# Substitutions in a helical minibinder against an ArsR family regulator

The binder covered a long, mostly helical surface of an ArsR family transcriptional regulator from Bacillales. Leucines and aromatic rings ran along this face, with charged side chains scattered among them.

Target sequence: MDSSAPKHDVFQAIADPTRRKLLQLLADQELPVTVISGHFPMSRTAVSKHLRILAEAGLVKDRKIGREVRYRLDPDPLLELKRWLAYYDRYWDNKLSMLQHYVESSGDSGRSEGNVGMQEQSDSSEE

Starting binder, a two-helix design of 63 residues: SPEEMVKSDEKMFKLIDIKVEILLILAKAKGDKDALKIVKKFRAKNKRMRELLVKGKEIEANQ

Folding the sequences together gives this model.
């Protein structure tokens, strides 16, 4: 019985590698729990607990068809995750440039005069 | 600072890899081509940053 004190968010739900594999299995198909559990080295009850956690986070949906319960991926949370990615992408650009400059100026950078000159073409971010 | 990034970042990169993996799965499932492109570019940035952090660690070890 869950008393609902903490809510599962998407990032907590995907912290477990089994749950990530479950999402990958369900990415393009709807499957009954019996079929899903056959892909994992654990009990059907353990698989069902993982699926419930994913459902509570909004990552999968269940549907009853007769006496079967089937699960499929729900991609609706993608929008929230895209916002997270956009926020961090800007910070990573700055940090990547700073770290690349540090490494290139401190150690093994910049002896390209013999081959290519000052403008490197292989992977330069700018310059 | 790059020195701080070298010391504390392995846990952070594992968390980022997990998020990127799920973003790829969700973007594929939704058919969102723009999201796929953005996530793949971010994954490449993350891999490159890990490589540079390894080099930075070697530089600091050599002083």
């Amino acid at each position: 019985m869950d008393s609902s004190a903490p809510k599962h968010d998407v990032f907590q739900a995907i912290a477990d590698p089994t749950r990530r594999k479950l999402l990958q299995l369900l990415a393009d198909q709807e499957l009954p729990v019996t079929v899903i559990s056959g892909h994992f080295p654990m009990s059907r009850t353990a698989v069902s607990k993982h699926l419930r956690i994913l459902a509570e986070a909004g990552l999968v949906k269940d549907r009853k068809i007769g006496r079967e319960v089937r699960y499929r991926l729900d991609p609706d949370p993608l929008l929230e995750l895209k916002r997270w990615l956009a926020y961090y992408d800007r910070y990573w650009d700055n940090k990547l440039s700073m770290l690349q400059h540090y490494v290139e100026s401190s150690g093994d950078s910049g002896r390209s005069e013999g081959n290519v000159g000052m403008q490197e073409q292989s992977d330069s971010s700018e310059e | 600072s790059p020195e701080e990034m070298v010391k504390s970042d392995e846990k952070m990169f594992k968390l980022i890899d997990i998020k990127v993996e799920i973003l790829l799965i969700l973007a594929k499932a939704k058919g969102d081509k723009d999201a796929l492109k953005i996530v793949k570019k971010f994954r490449a940035k993350n891999k490159r940053m890990r490589e540079l952090l390894v080099k930075g660690k070697e530089i600091e070890a050599n002083q």

All structures and binding outcomes here were computational estimates, and none was measured. Each step was built on the best design so far, called the parent, and compared with it.

## Step 1: I22->G + L23->F + L26->Y

All three substitutions lay in the binder's first helix. The start could not be placed reliably on the target, so the old contacts were unknown. Predicted affinity rose sharply, and this variant became the parent.

Y26 rested against target P75, L78 and L79, F23 met L79, L81, K82 and L85, and G22 grazed I14, L78 and L81. Larger rings may have covered this leucine-rich patch while glycine let the helix approach, but their contributions were not separated.

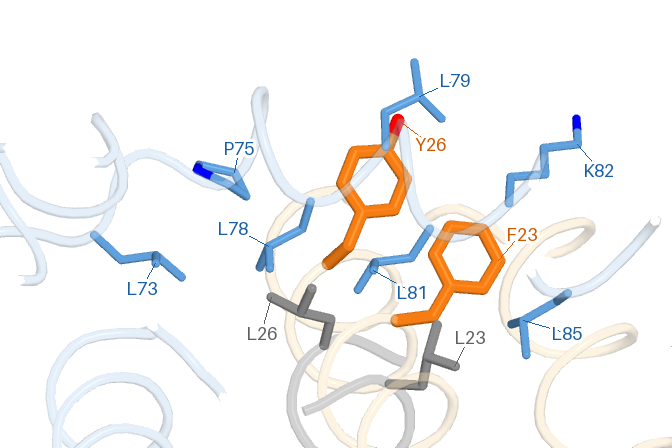
Binder L23->F + L26->Y near target P75, L78, L79 and L85, with old side chains gray, new ones orange and target residues blue. Throughout, dashed lines are the polar contacts of just the one model drawn; the text follows the consensus of the predictions, so the two can differ.

## Step 2: F42->L + L53->V + Q63->G

In the second helix, F42 had touched target L85, Y88 and D89, and L53 had touched L99. Terminal Q63 had no lasting partner. The variant ranked about level and was not kept.

The binder shifted, with L42 meeting target L85, D89 and W92, and V53 only brushing L99. New contacts elsewhere, including binder N46 against target W92, may have offset the smaller side chains.

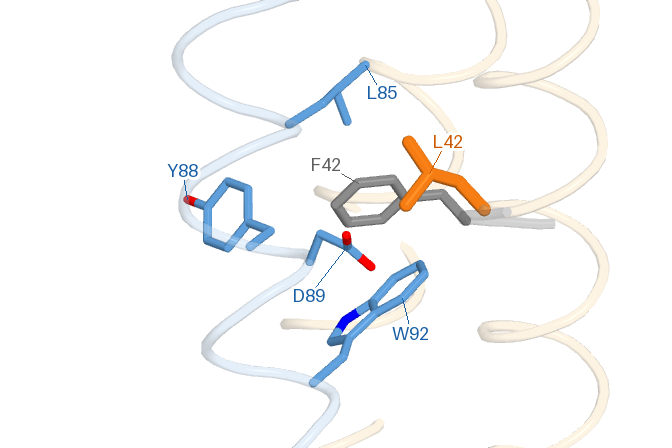
Binder F42->L beside target L85, Y88, D89 and W92.

## Step 3: E21->D

First-helix E21 had formed a salt bridge with target R20 and a hydrogen bond to Q24. Predicted affinity hardly moved, so the parent stayed. The shorter aspartate lost Q24 but kept the salt bridge, suggesting that the hydrogen bond added little.

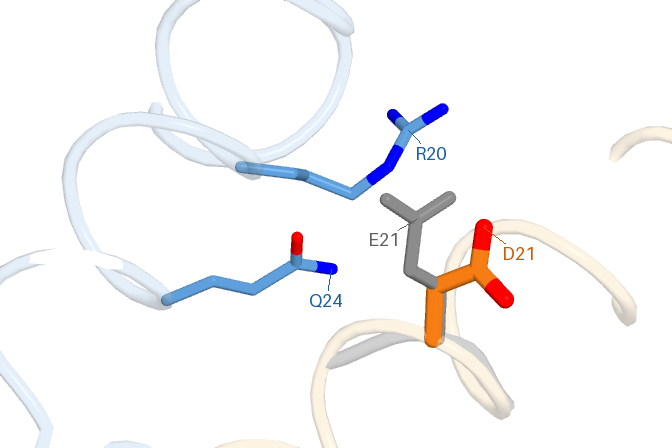
Binder E21->D with target R20 and Q24.

## Step 4: L15->Q + E21->P + K30->R

Along the first helix, L15 had contacted target F11, E21 had engaged R20 and Q24, and K30 had lain on P75 while pairing with D76. The combination came out even in the prediction and was set aside.

Q15 retained target F11 and hydrogen-bonded to W84, R30 preserved lysine's contacts, and P21 scarcely reached R20. Proline usually strains a helix, so new packing around target W84 may have compensated.

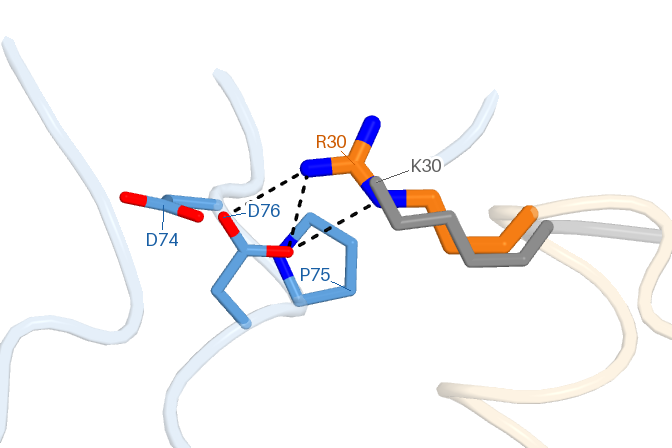
Binder K30->R near target D74, P75 and D76.

## Step 5: E60->D

Near the end of the second helix, E60 had only skimmed target Y102. The ranking was essentially unchanged, as was the parent. D60 hydrogen-bonded to that tyrosine, but such a bond competes with water, which might explain the lack of benefit.

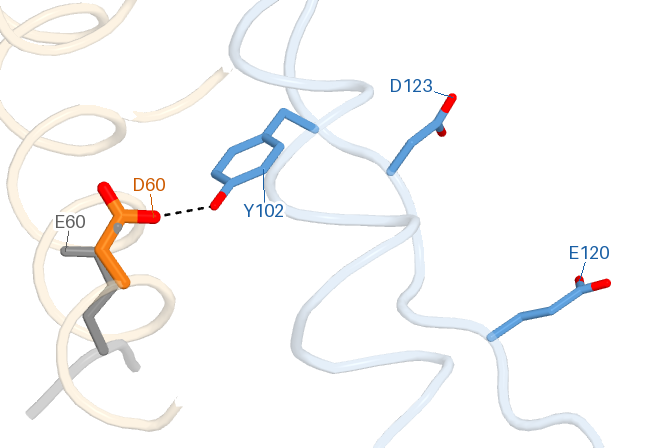
Binder E60->D with target Y102, E120 and D123.

## Step 6: F23->L

This substitution restored the starting leucine where F23 had contacted target L79, L81, K82 and L85. It came out ahead in the prediction and became the new parent.

Binder L23 kept all of those partners except L79. Elsewhere, binder M5 and V6 gained target Y102 and L15 gained W84, while K19 lost Y88. The smaller side chain probably let the first helix settle better. Phenylalanine had evidently been unnecessary for the gain in step 1.

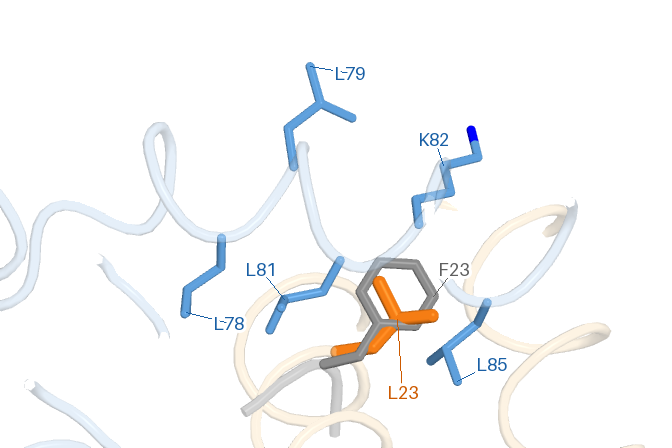
Binder F23->L among target L79, L81, K82 and L85.

## Step 7: E21->S + K30->R + F42->L

E21 had engaged target R20 and Q24, K30 had met P75 and D76, and F42 had lain against L85, D89 and W92. By the model, this variant was far less likely to bind, and it was dropped.

S21 lost its salt bridge, R30 kept lysine's partners, and L42 did not reach target W92. Leucine had reached that ring in step 2, so lost packing on this parent was a plausible cause. The cost could also have come from the combination.

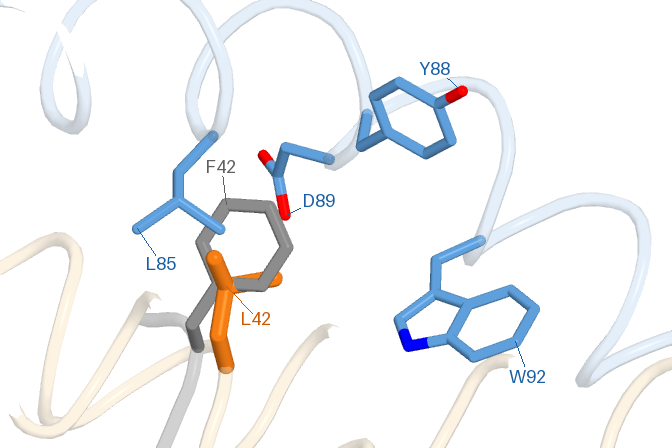
Binder F42->L alongside target L85, Y88, D89 and W92.

## Step 8: P2->A + M12->Q + R50->K

In the first helix, P2 had touched target Y102, and M12 had touched Y88 and W92. Second-helix R50 had no consistent contact. Predicted affinity held steady, leaving the parent in place.

A2 still met target Y102, and K50 stayed off the interface. Q12 kept target W92 and hydrogen-bonded to Y88, so a polar side chain of similar length apparently could stand in for methionine.

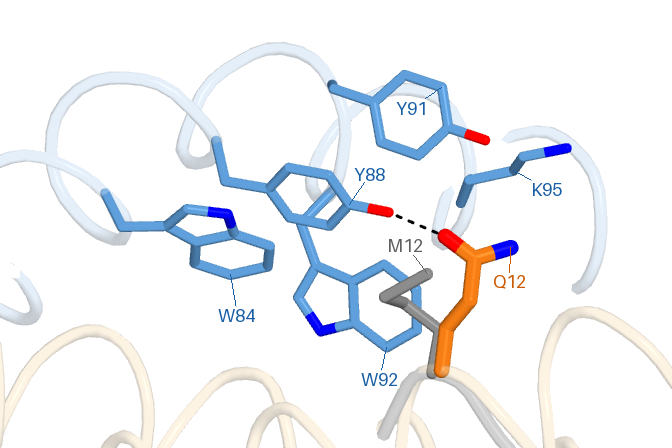
Binder M12->Q near target W84, Y88, Y91 and W92.

## Step 9: S1->G + D9->L + I18->T

Terminal S1 had no regular partner. In the first helix, D9 had brushed target W92, K95 and L99, and I18 had covered F11, I14, A15 and R20. The variant ranked alongside the parent and was not adopted.

L9 packed against target K95 and L99, T18 kept only F11 and I14, and binder E21 lost R20 and Q24. Added hydrophobic contact in one place may have balanced the losses in another.

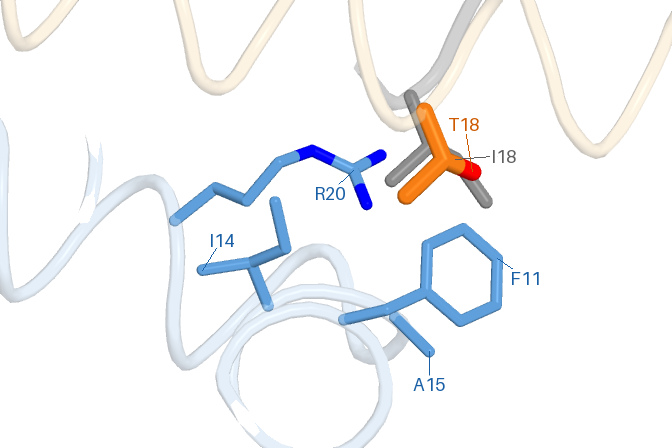
Binder I18->T with target F11, I14, A15 and R20.

## Step 10: E21->D

This substitution recurred on the newer parent, where E21 still contacted target R20 and Q24. The prediction showed no real difference, and the parent stood. D21 held the salt bridge without reaching Q24, again implying that glutamate's extra length was dispensable.

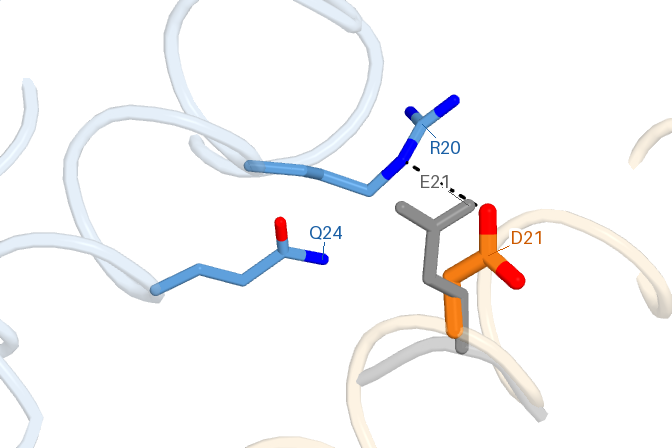
Binder E21->D beside target R20 and Q24.

## Step 11: M49->V

From the second helix, M49 had nestled against target W92, K95 and L96. Predicted affinity fell steeply, so methionine was retained.

V49 still touched target W92 and L96 but missed K95, and the first helix lost contacts with W84 and Y102. As the only substitution, it accounted for the drop. Valine is short, branched near the backbone and less suited to helices, so it probably could not fill the space as flexible methionine had.

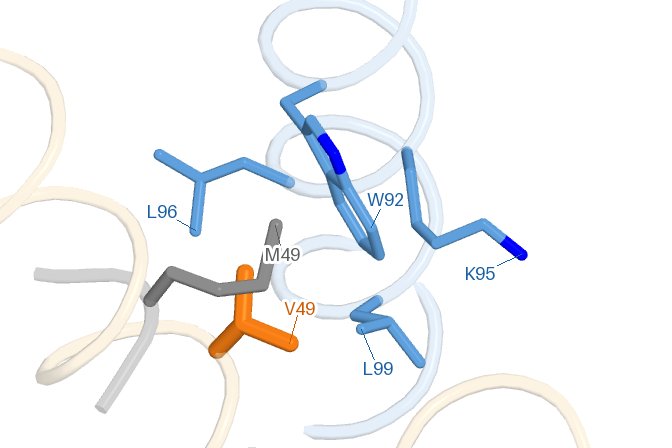
Binder M49->V among target W92, K95, L96 and L99.

## Step 12: Y26->V + D32->E + I59->N

Y26 had covered target P75, L78 and L79, loop residue D32 had paired with K82, and second-helix I59 had touched Y102, V103 and S106. The variant ranked far worse and was discarded.

V26 reached only target L78, while E32 preserved the salt bridge. N59 exchanged isoleucine's packing for contact with target G107 and a hydrogen bond to the V103 backbone. Reduced hydrophobic coverage at both ends of the interface was the likely cause, though the shares were unresolved.

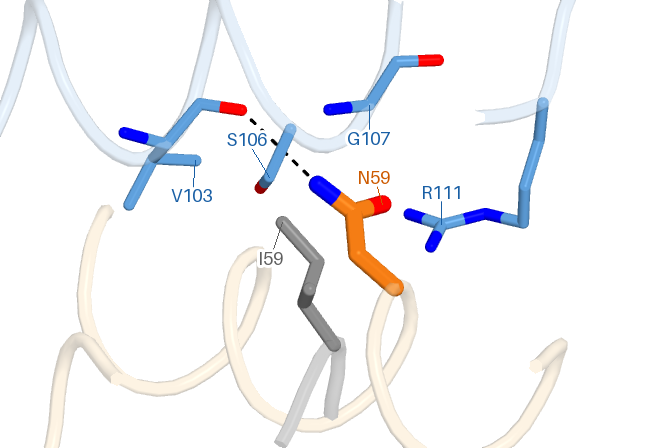
Binder I59->N near target V103, S106 and G107, with the old binder laid onto the new pose.

## Step 13: I18->V + K55->F + E60->Y

I18 had contacted target F11, I14, A15 and R20. In the second helix, K55 had leaned on target V103, and E60 had hydrogen-bonded to Y102. This set came out behind in the prediction and was not carried forward.

V18 kept target F11 and I14, F55 stayed on V103, and Y60 merely grazed S106. Binder I59 also lost V103. Since a similar trimming at position 18 had been tolerated in step 9, disruption near the binder's C-terminus seemed the likelier explanation.

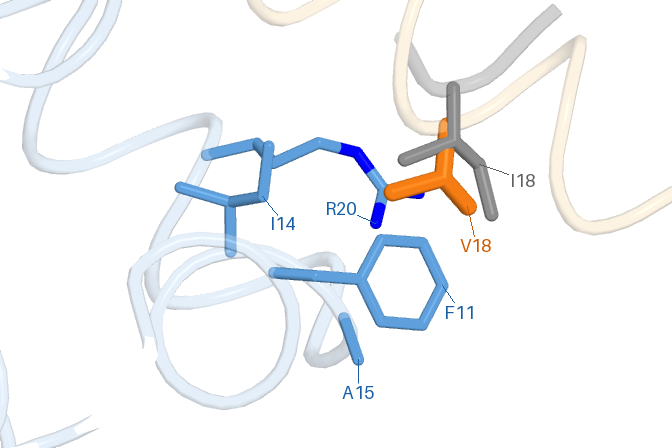
Binder I18->V beside target F11, I14, A15 and R20.

## Step 14: R48->K

Second-helix R48 had rested on target L96. By the model, binding was about equally likely, and the parent remained. K48 kept that contact and added a hydrogen bond to target Q100. Either residue's aliphatic stem could presumably cover the leucine.

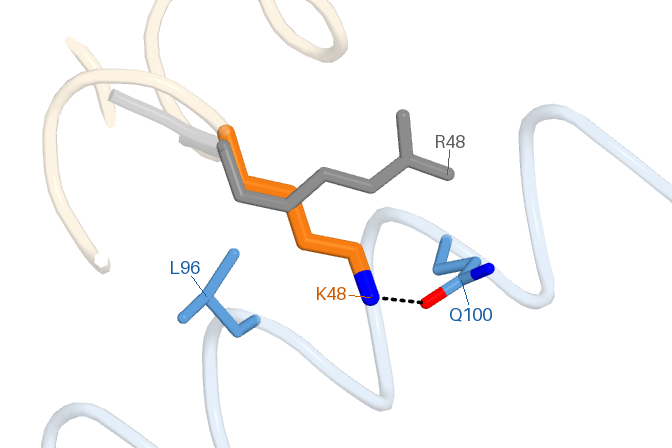
Binder R48->K with target L96 and Q100.

## Step 15: I59->S

I59 had sat against target Y102, V103 and S106. With serine there, predicted affinity fell, and isoleucine stayed.

S59 made no persistent contact, and distant packing also slipped, including binder I25 on target L73. This lone substitution suggested that a bulky hydrophobic side chain anchored the end of the second helix, consistent with step 12.

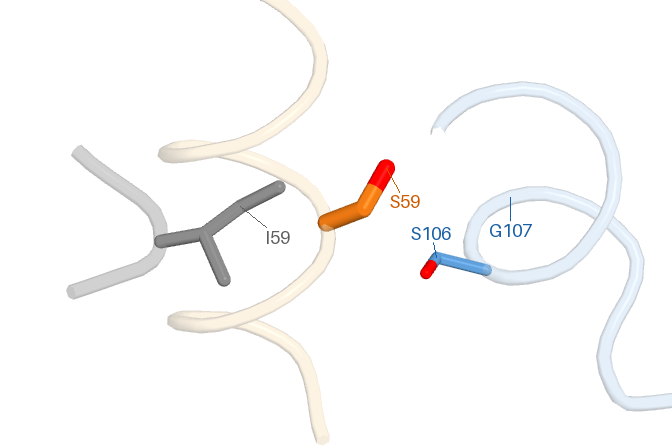
Binder I59->S near target S106 and G107, with the old binder laid onto the new pose.

## Step 16: L15->W + A29->Q + K45->N

In the first helix, L15 had touched target F11 and W84, and A29 had touched P75. Second-helix K45 had formed salt bridges with target D89 and D93 while lying across W92 and L96. The variant ranked worse, and the parent was kept.

W15 retained only target F11, while Q29 added target L73 and A27, hydrogen-bonding to the latter's backbone. N45 kept target L96 and hydrogen-bonded to D93, but the salt bridges vanished. Removing a positive charge beside these acids plausibly hurt, although the bulky tryptophan could also have contributed.

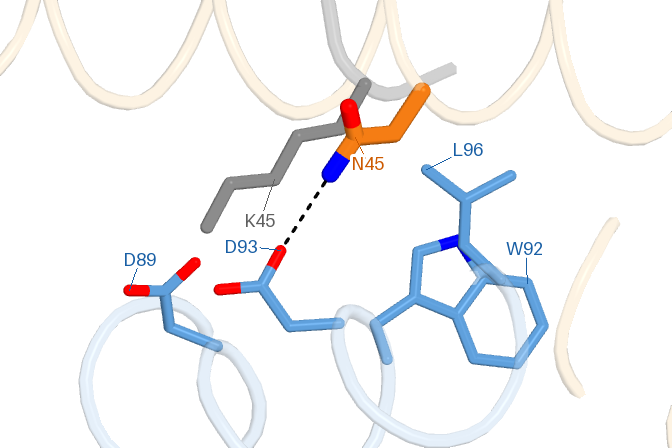
Binder K45->N among target D89, W92, D93 and L96.

## The resulting design

The best design overall came from step 6 and ranked far better than the start. It differed only by I22->G + L26->Y, and its predicted interface was confident.

Final sequence: SPEEMVKSDEKMFKLIDIKVEGLLIYAKAKGDKDALKIVKKFRAKNKRMRELLVKGKEIEANQ

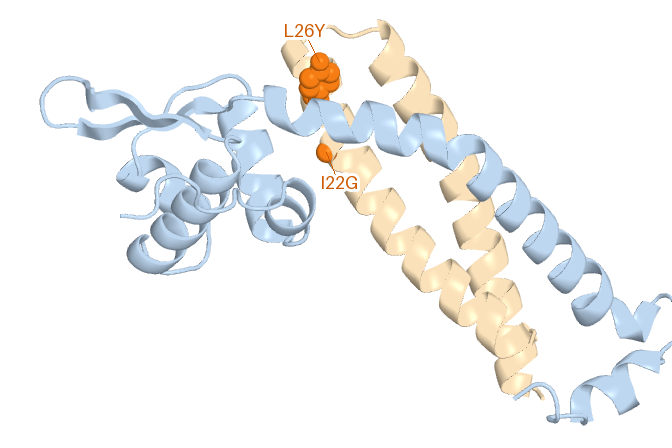
The whole final complex, with the target pale blue, the binder pale orange and the side chains that differ from the start as orange spheres.

## What this target wanted from a binder

The predictions favored hydrophobic coverage along the whole site. Binder G22 and Y26, supported as a pair, suited the patch around target P75, L78 and L79, with leucine preferred over phenylalanine at binder position 23. Single substitutions supported long, flexible M49 against target W92, K95 and L96, and hydrophobic I59 against Y102 and V103.

Combined substitutions gave weaker support for aromatic F42 beside target W92 and positively charged K45 beside D89 and D93. Binder positions 21, 48 and 60 accepted swaps that preserved charge, and extra hydrogen bonds brought no evident gain in predicted affinity. The changes to avoid, by the model, were a short branched residue at binder position 49, a small polar one at 59 and, less certainly, loss of the ring at 26.